Side-chain edits to a nanobody against an MscS channel domain

The target is a bacterial mechanosensitive ion channel MscS C-terminal domain-containing protein.

Target sequence: MPNGEIKVASNLSKFFARVNLNIGIAYNSDLEKVIRVVNKVGNQLAEDKNWKEMIIKPLQFLRVDDFGDSAIIIKILGETKPIKQWDVAGEFRKRLKIAFDKNGIEIPFPQRVIHQAE

Starting nanobody, numbered sequentially along the chain: QVQLQESGGGLVQPGGSLTLSCAASGYTSSIDYMGWFRQAPGKENEGVAAISTDTGYATYADSVKGRFTISRDNAKDTVYLRMNSLKPEDTAIYYCASLIFDRRRISYYPYWGQGTQVTVSS

In silico complex, binder last:
């Protein structure tokens, strides 16, 4: 057995990087549809000839992570080659926004109550 | 639990070759990566190579790129490390590891083998 000084996390960062995203969706969203759309975008990005070489595990839905003030928070995870996680995350967010719009999935904005004088 | 059994270590001359193997048993369907780590006397351990059980993506430490090849026999839950052009600095105990994703912690939990000695000396 290796001695107790083996540090798996620091060794792993030399081999791959994690993309760990929290995305907000409207409370009235169809979660099964959201999962299908998220996973489709992740798989399509991982199959894209310009991006596939950077991606080790496609970005996929993990779980509902929280019920926030204005949104259901979902967690999406993937893995990339080292130092590629930011570019991959950015492109994924872009494609996800487009796919959400096509599928009627709302990313909500914070709501404010505006009180009218009189 | 996952159990790992390494084999294939030994004494070899500089420039020589060895192939290590690691057989996994137990709860192997949940393993996300298998790989090799090594620890030389008086040094910290380092990752040598890892392979994804899903995609077959293989990755290597810079010190072994072009010399070492990791591969996996999915049917036998066995990973191999083919080590060519061995150098004295490759002398170490080589440990097989299997990494299982912990969804709660969003991290990998390692299972370790017992280790196999590789010695490269003239």

All structures and outcomes here come from comparing computer predictions of the complex, and none has been measured.

Trial 1. Ile106Asp, in CDR3, gives a far poorer predicted binder. The original isoleucine lies against the target's Arg18, Leu62, Lys75 and Leu77 on a patch of strands, and a backbone hydrogen bond links it to Arg18. With aspartate, no reliable complex emerges. Although the two basic residues might seem to invite an acid, their long hydrocarbon stems and the leucines probably form a greasy surface on which a charge is costly to bury. The starting design remains the baseline.

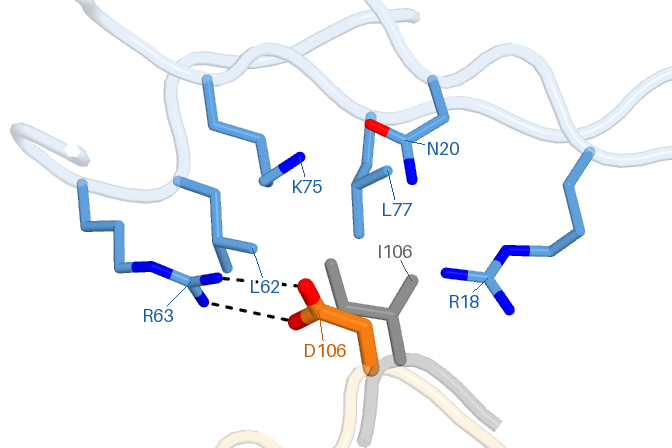
Ile106Asp beside the target's Arg18, Leu62, Lys75 and Leu77, with the old side chain gray, the new one orange and target residues blue. Each close-up shows one of several predicted models, with close polar atoms joined by dashes; the discussion ignores those that don't recur across predictions.

Trial 2. Thr55Asp, in CDR2, underperforms in silico. Both threonine and aspartate only graze the target's Ile56, so the contacts do not explain the loss. A charge beside that nonpolar loop residue may be unwelcome. Thr55 stays.

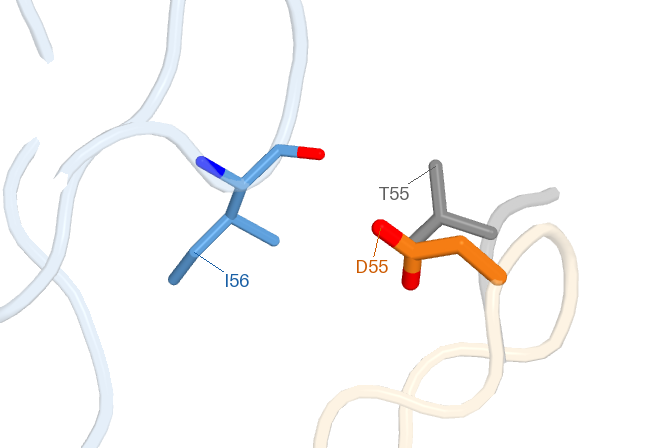
Thr55Asp near the target's Ile56.

Trial 3. Ile106Gly, in CDR3, is expected to hurt badly. The isoleucine's contacts with the target's Arg18, Leu62, Lys75 and Leu77 give way to a complex too uncertain to interpret. Glycine adds no charge, so the loss of nonpolar bulk, perhaps along with a floppier loop, seems sufficient to do the damage. The baseline is unchanged.

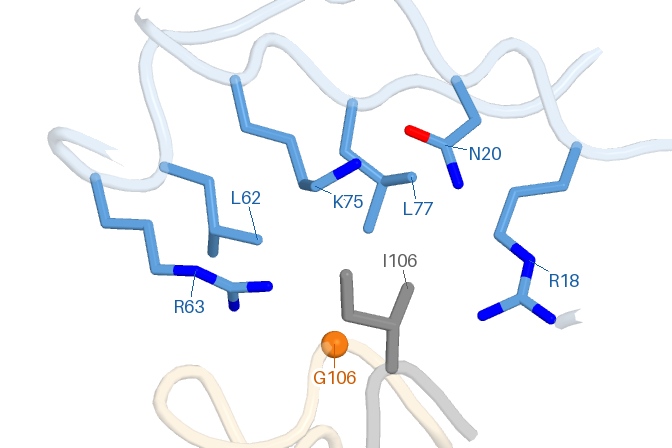
Ile106Gly among the target's Arg18, Leu62, Lys75 and Leu77.

Trial 4. Ala50Leu, in CDR2, yields a better predicted binder. Alanine already meets Phe15 on the target's helix, and leucine keeps the same partner. The longer side chain probably covers more of the aromatic ring and fills space that a methyl group leaves open. Leu50 enters the baseline.

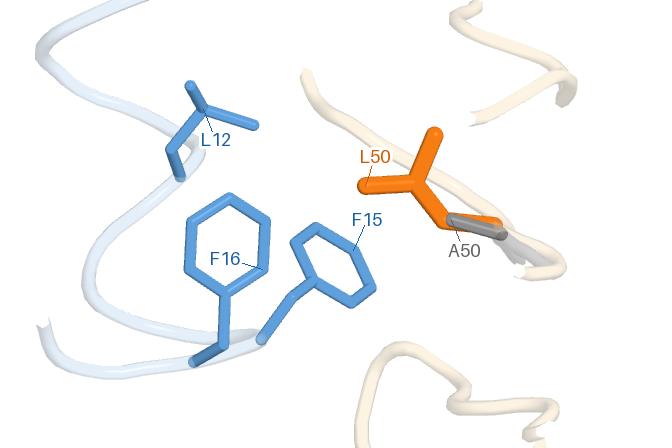
Ala50Leu with the target's Leu12, Phe15 and Phe16.

Trial 5. Tyr57Ile, in CDR2, leaves predicted binding about the same. Tyrosine rests against the target's Ile56 and Lys81, while isoleucine keeps Ile56 and trades Lys81 for Glu53. Nearby, the binder's Tyr33 reaches target Ile56, and its Ser52 and Asp32 gain hydrogen bonds involving the backbone at target Ile56 and Lys57, respectively. These additions bring no net benefit, but the aromatic ring appears dispensable. The baseline keeps Tyr57.

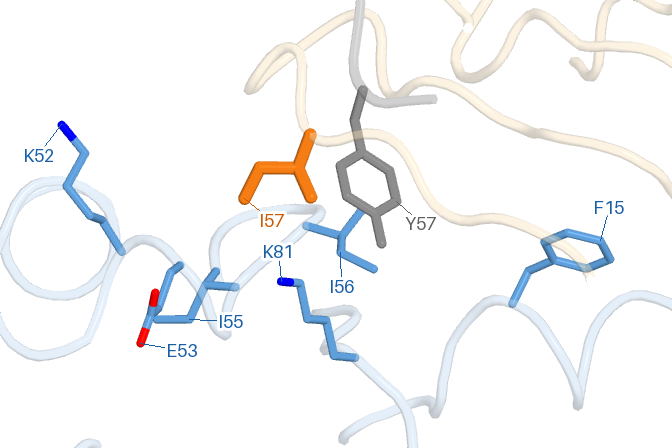
Tyr57Ile near the target's Glu53, Ile56 and Lys81.

Trial 6. Tyr33Ala in CDR1, together with Leu99Lys and Pro110Ser in CDR3, is expected to make a much weaker binder. In the baseline, Tyr33 lies against the target's Phe16 and Lys57 and hydrogen-bonds to its Glu79, while Leu99 and Pro110 meet the target helix at Leu12 and Val8. After the edits, the binder cannot be placed with any certainty. Removing a ring and setting charged or polar groups against nonpolar partners could each do harm, but their shares cannot be separated. All three edits are dropped.

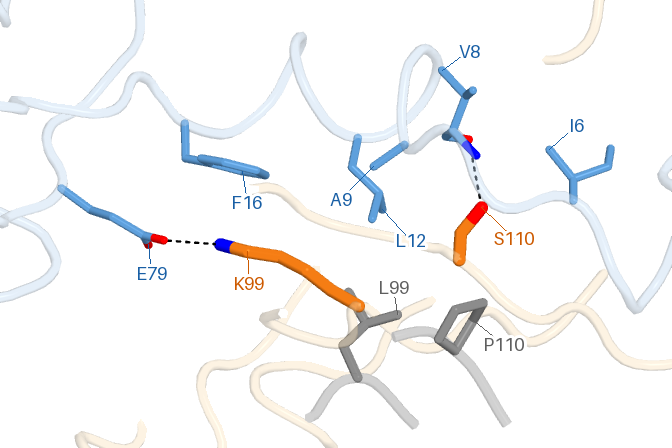
Pro110Ser and Leu99Lys near the target's Val8, Leu12 and Phe16.

Trial 7. With Tyr57Pro, in CDR2, the design is a poorer predicted binder. Proline keeps the contact with target Ile56 but gives up Lys81. Elsewhere, the binder's Tyr33 gains packing against target Ile56 and Glu79, and its Leu50 against target Phe16. Since isoleucine also loses Lys81 without penalty, the likelier cause is proline's shorter reach or its constraint on the backbone. Tyr57 is retained.

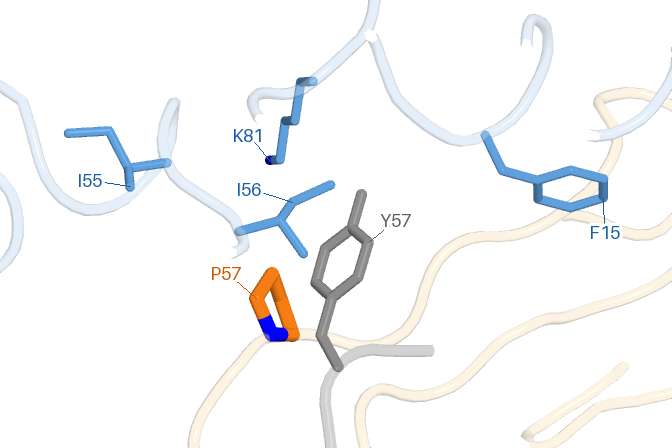
Tyr57Pro beside the target's Ile56 and Lys81.

Trial 8. Tyr33Trp, in CDR1, makes no appreciable difference in silico. Tryptophan preserves the tyrosine's contacts with the target's Phe16 and Lys57 and its hydrogen bond to Glu79, and also reaches Ile56. The binder's Thr59 gains a hydrogen bond to the backbone of target Phe15, and its Ala61 now touches that residue. Either aromatic hydrogen-bond donor seems to serve, and the baseline keeps tyrosine.

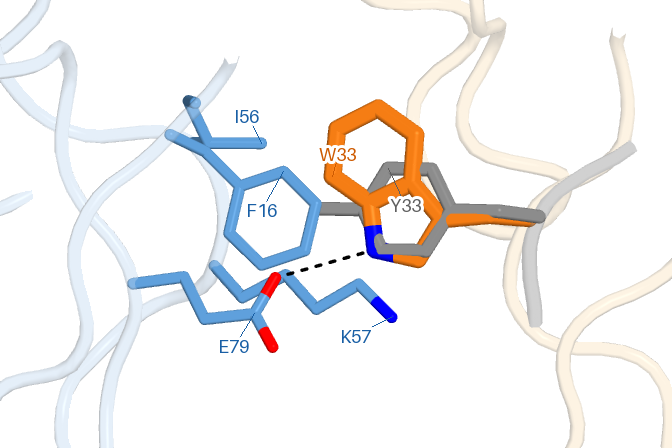
Tyr33Trp with the target's Phe16, Ile56, Lys57 and Glu79.

Trial 9. Ile106Phe, in CDR3, underperforms by a wide margin in silico. The backbone hydrogen bond to target Arg18 survives, as do the contacts with Leu62 and Lys75, but the ring meets Arg63 and no longer rests against Arg18 or Leu77. Nonpolar character alone is apparently insufficient: a large, flat ring seems unable to sit where the compact, branched isoleucine does. The edit is set aside.

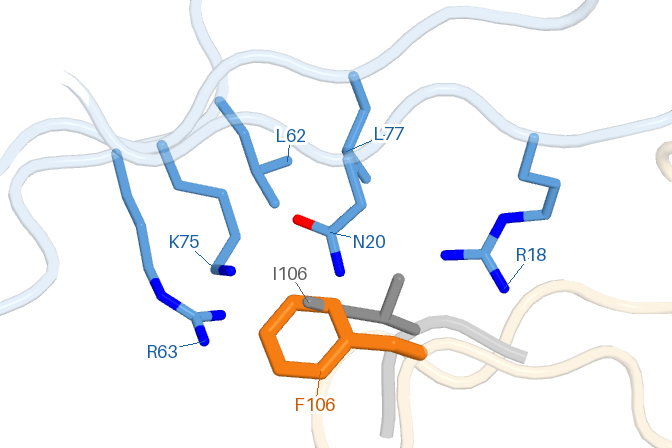
Ile106Phe among the target's Arg18, Leu62, Arg63, Lys75 and Leu77.

Trial 10. Phe101Leu, in CDR3, is expected to weaken binding. Both side chains touch Leu77 on a target strand, so no partner is lost. The broader phenyl ring may cover that leucine more fully or better support the shape of the binder's loop. Phe101 stays.

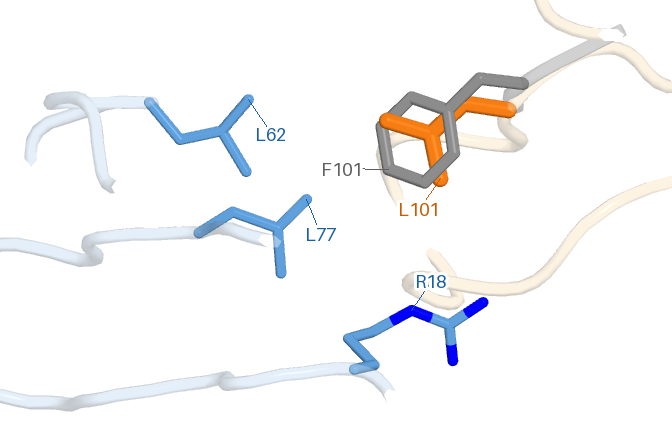
Phe101Leu with the target's Arg18, Leu62 and Leu77.

Trial 11. Tyr108Trp, in CDR3, produces a poorer predicted binder. Tyrosine lies against the target's Leu12, Phe16 and Glu79 and hydrogen-bonds to the glutamate. Tryptophan keeps Leu12 and Phe16, but exchanges Glu79 for Arg18, which the binder's Phe101 now also touches. In addition, binder Tyr33 loses target Lys57, and binder Arg103 loses its hydrogen bond to the backbone of target Leu62. The swap tolerated at position 33 probably costs more here because it breaks the bond to Glu79 and crowds its neighbors. The baseline retains Tyr108.

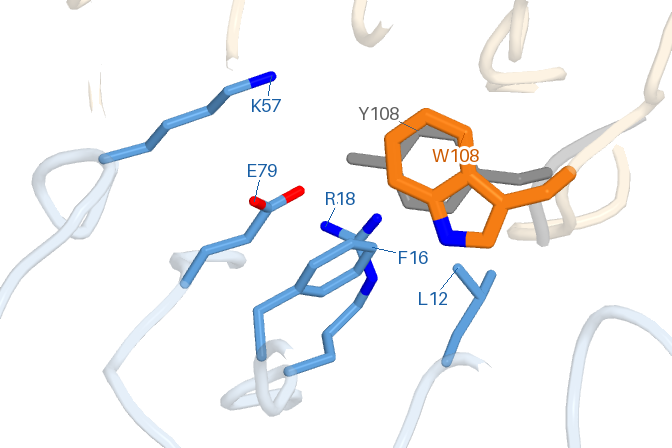
Tyr108Trp with the target's Leu12, Phe16, Arg18 and Glu79.

Trial 12. Ser52Thr, in CDR2, outperforms the baseline in silico. Serine only brushes the target's Lys57, and threonine lightly touches both Lys57 and Ile56. So faint a contact hardly explains the gain, though the added methyl group may fill a small gap or steady CDR2. Thr52 is carried forward alongside Leu50.

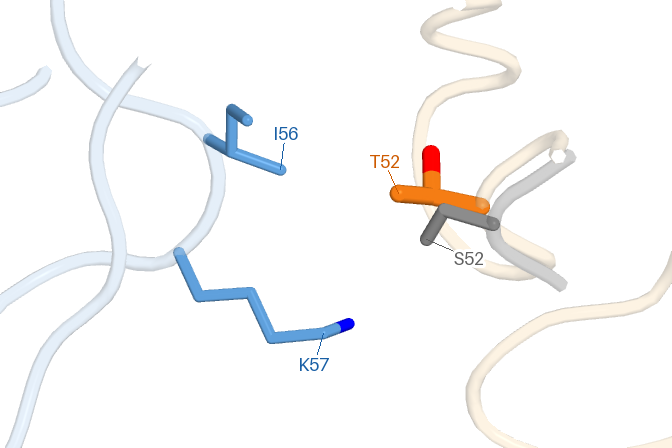
Ser52Thr near the target's Ile56 and Lys57.

Trial 13. Tyr57Ile, now in the presence of Thr52, is expected neither to help nor to hurt. Of the tyrosine's partners, target Ile56 and Lys81, isoleucine keeps only Ile56. The result agrees with trial 5 and suggests that the nonpolar contact with Ile56 is the more useful one. The baseline does not change.

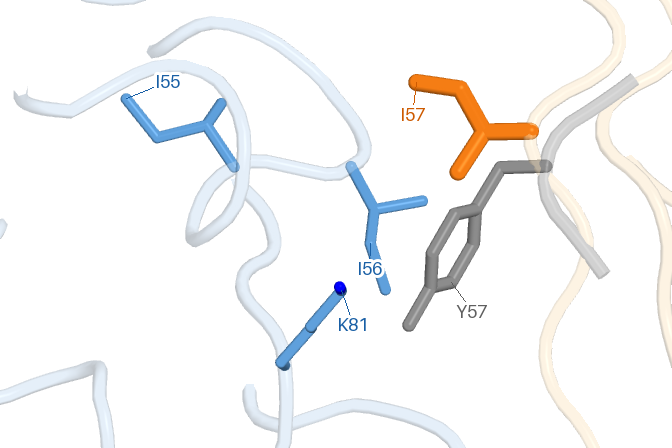
Tyr57Ile beside the target's Ile55, Ile56 and Lys81.

Trial 14. Tyr57Gly, in CDR2, is expected to be a far weaker binder. The contacts with the target's Ile56 and Lys81 vanish, leaving only a glancing approach to its Ile83. The whole nanobody settles differently, and its framework residue Trp112 loses target Val8. Taken with the isoleucine and proline results, this suggests that position 57 needs a substantial side chain against Ile56, on a backbone neither too loose nor too constrained. The edit is discarded.

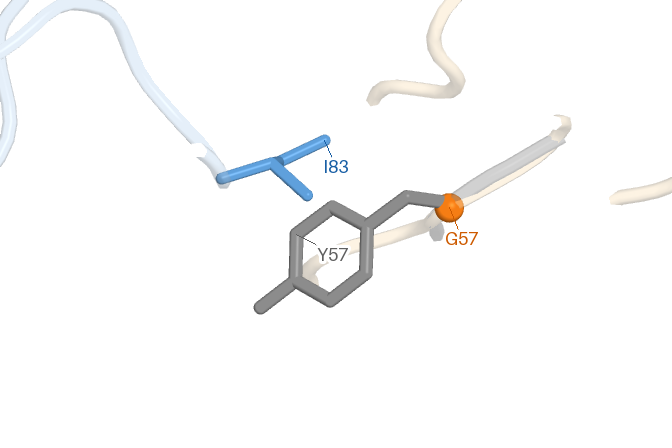
Tyr57Gly near the target's Ile83, with the old binder superimposed on the new pose.

Trial 15. Tyr57Phe in CDR2, combined with Leu99Trp and Arg103Lys in CDR3, underperforms in silico. Phenylalanine keeps the target's Ile56 and Lys81 and adds Glu53, while tryptophan meets target Leu12 as leucine did. Lysine preserves the arginine's packing against target Leu62 and the backbone hydrogen bond with Arg63, but not the hydrogen bond to the Leu62 backbone. Binder Leu50 gains target Leu12, whereas binder Gly47 loses its backbone hydrogen bond with target Asn11. The lost bonds are plausible causes, but no single edit can be blamed, and none is kept.

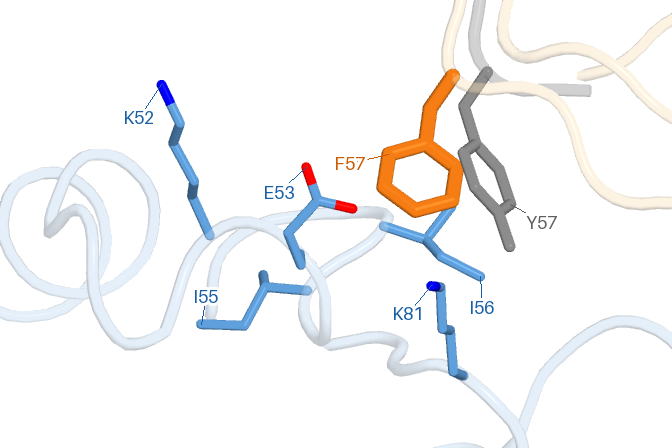
Tyr57Phe near the target's Glu53, Ile56 and Lys81.

Trial 16. Tyr57Ile and Thr59Met in CDR2, with Arg104Glu in CDR3, are together expected to make a stronger binder. Isoleucine again holds target Ile56 and releases Lys81. Where threonine touched target Phe15, the longer methionine spans Phe15 and Ile56, linking the nonpolar surfaces of helix and loop. Position 104 only skims target Arg63 before and after, although glutamate replaces a like charge with an opposite one. Since Tyr57Ile alone is neutral, the gain probably involves one or both of the other edits, but neither is isolated. All three join the baseline.

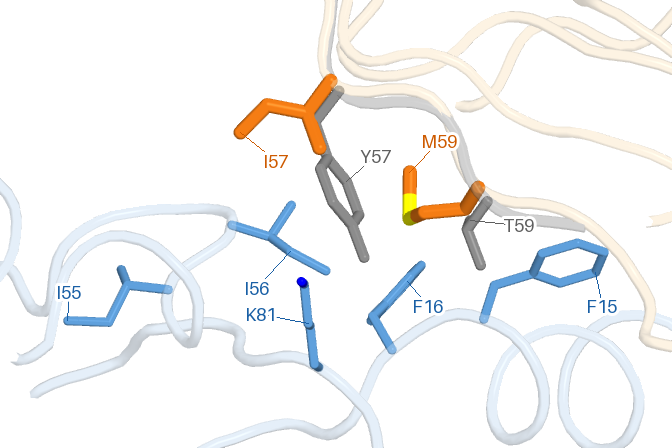
Tyr57Ile and Thr59Met with the target's Phe15, Phe16, Ile56 and Lys81.

Trial 17. Ile106Gly, made in this updated CDR3, gives a poorer predicted binder. The backbone hydrogen bond to target Arg18 persists, but all packing against Arg18, Leu62, Lys75 and Leu77 disappears. A new backbone hydrogen bond between binder Asp32 and target Lys57 does not make up for it. The penalty is milder than in trial 3, perhaps because the edits adopted since then hold the complex in place. Ile106 remains.

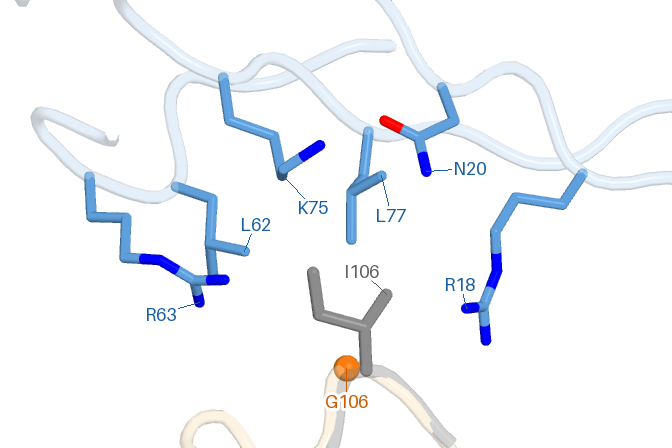
Ile106Gly with the target's Arg18, Leu62, Lys75 and Leu77.

Trial 18. Phe101Arg, in CDR3, is expected to hurt. Arginine keeps the contact with target Leu77 and forms a salt bridge with Glu79, but brings its positive charge close to the target's Arg18. The binder's Arg103 loses both its packing and its hydrogen bond with target Leu62, while binder Asp32 and Tyr33 gain packing against target Lys57 and Glu79, respectively. Repulsion and a disturbed loop may outweigh the salt bridge. As the uncharged leucine also underperforms, the ring itself probably matters, and Phe101 is kept.

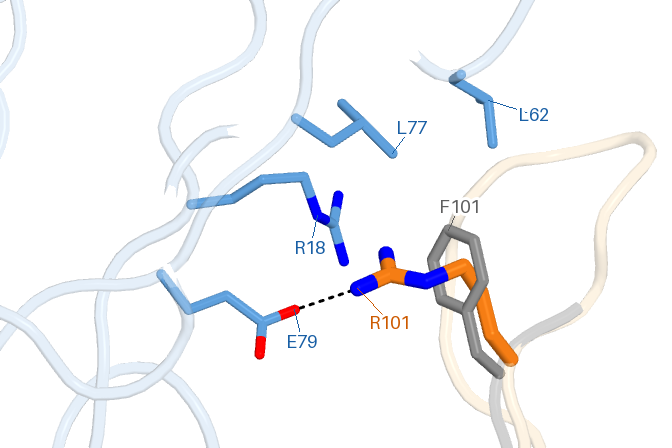
Phe101Arg among the target's Arg18, Leu62, Leu77 and Glu79.

Trial 19. Leu99Phe, in CDR3, performs about as well as the baseline in silico. Leucine touches Leu12 on the target's helix, and phenylalanine reaches Val8 as well. The binder's Leu50 also gains contacts with target Leu12 and Phe16. The site seems to have room for a ring without rewarding it, so Leu99 stays.

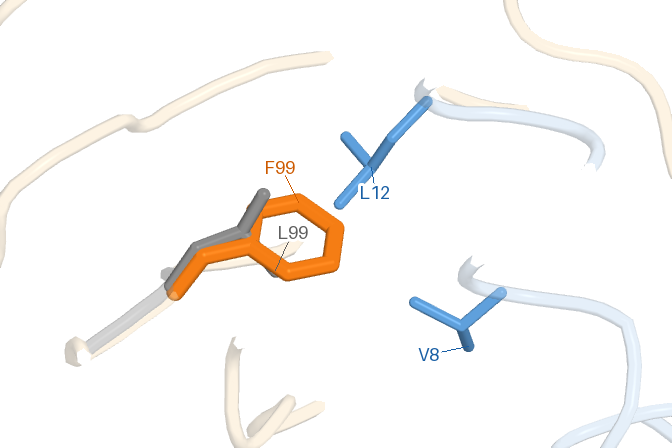
Leu99Phe beside the target's Val8 and Leu12.

The best design overall is the baseline from trial 16, which carries Ala50Leu, Ser52Thr, Tyr57Ile, Thr59Met and Arg104Glu. It is a far better predicted binder than the starting nanobody, and its interface is modelled with confidence.

Final sequence: QVQLQESGGGLVQPGGSLTLSCAASGYTSSIDYMGWFRQAPGKENEGVALITTDTGIAMYADSVKGRFTISRDNAKDTVYLRMNSLKPEDTAIYYCASLIFDRERISYYPYWGQGTQVTVSS

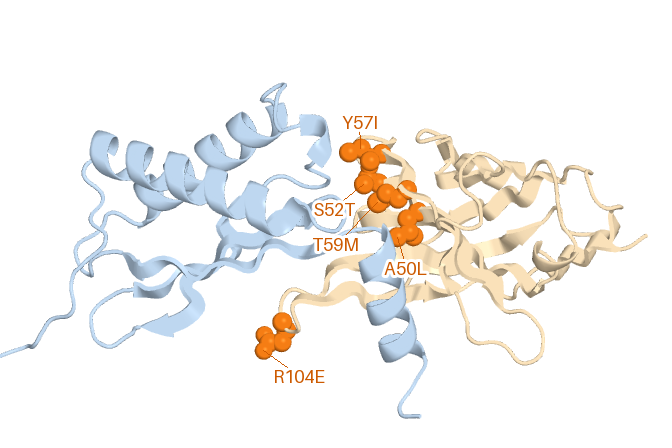
The whole final complex, with the target pale blue, the binder pale orange and the side chains that differ from the start shown as orange spheres.

On the target's strands, the predictions favor a closely fitted CDR3. Binder position 106 is especially sensitive and wants the branched, nonpolar isoleucine against target Arg18, Leu62, Lys75 and Leu77. Phenylalanine is preferred at binder position 101, over target Leu77. Target Phe16 and Glu79 are best met by aromatic hydrogen-bond donors, with tyrosine at binder position 108 and tyrosine or tryptophan at 33. Binder Arg103 links to target Leu62 and Arg63, though it is never edited alone.

Along the target's helix and neighboring loop, the predictions favor fuller nonpolar coverage from the binder: leucine at 50 against Phe15, threonine at 52 near Ile56, tyrosine or isoleucine at 57 against Ile56, and leucine or phenylalanine at 99 against Leu12. Binder Met59 and Glu104 are supported only as part of a combination. The final model also has binder Pro110 and Trp112 against target Val8, framework backbone hydrogen bonds to target Asn11, and a salt bridge from binder Asp54 to target Lys57.

The predictions disfavor glycine at binder positions 57 and 106, proline at 57, aspartate at 55 and 106, leucine or arginine at 101, and larger rings at 106 and 108. Extra contacts alone do not ensure stronger predicted binding, and the better designs are those that build up CDR2 while leaving the close CDR3 contacts intact.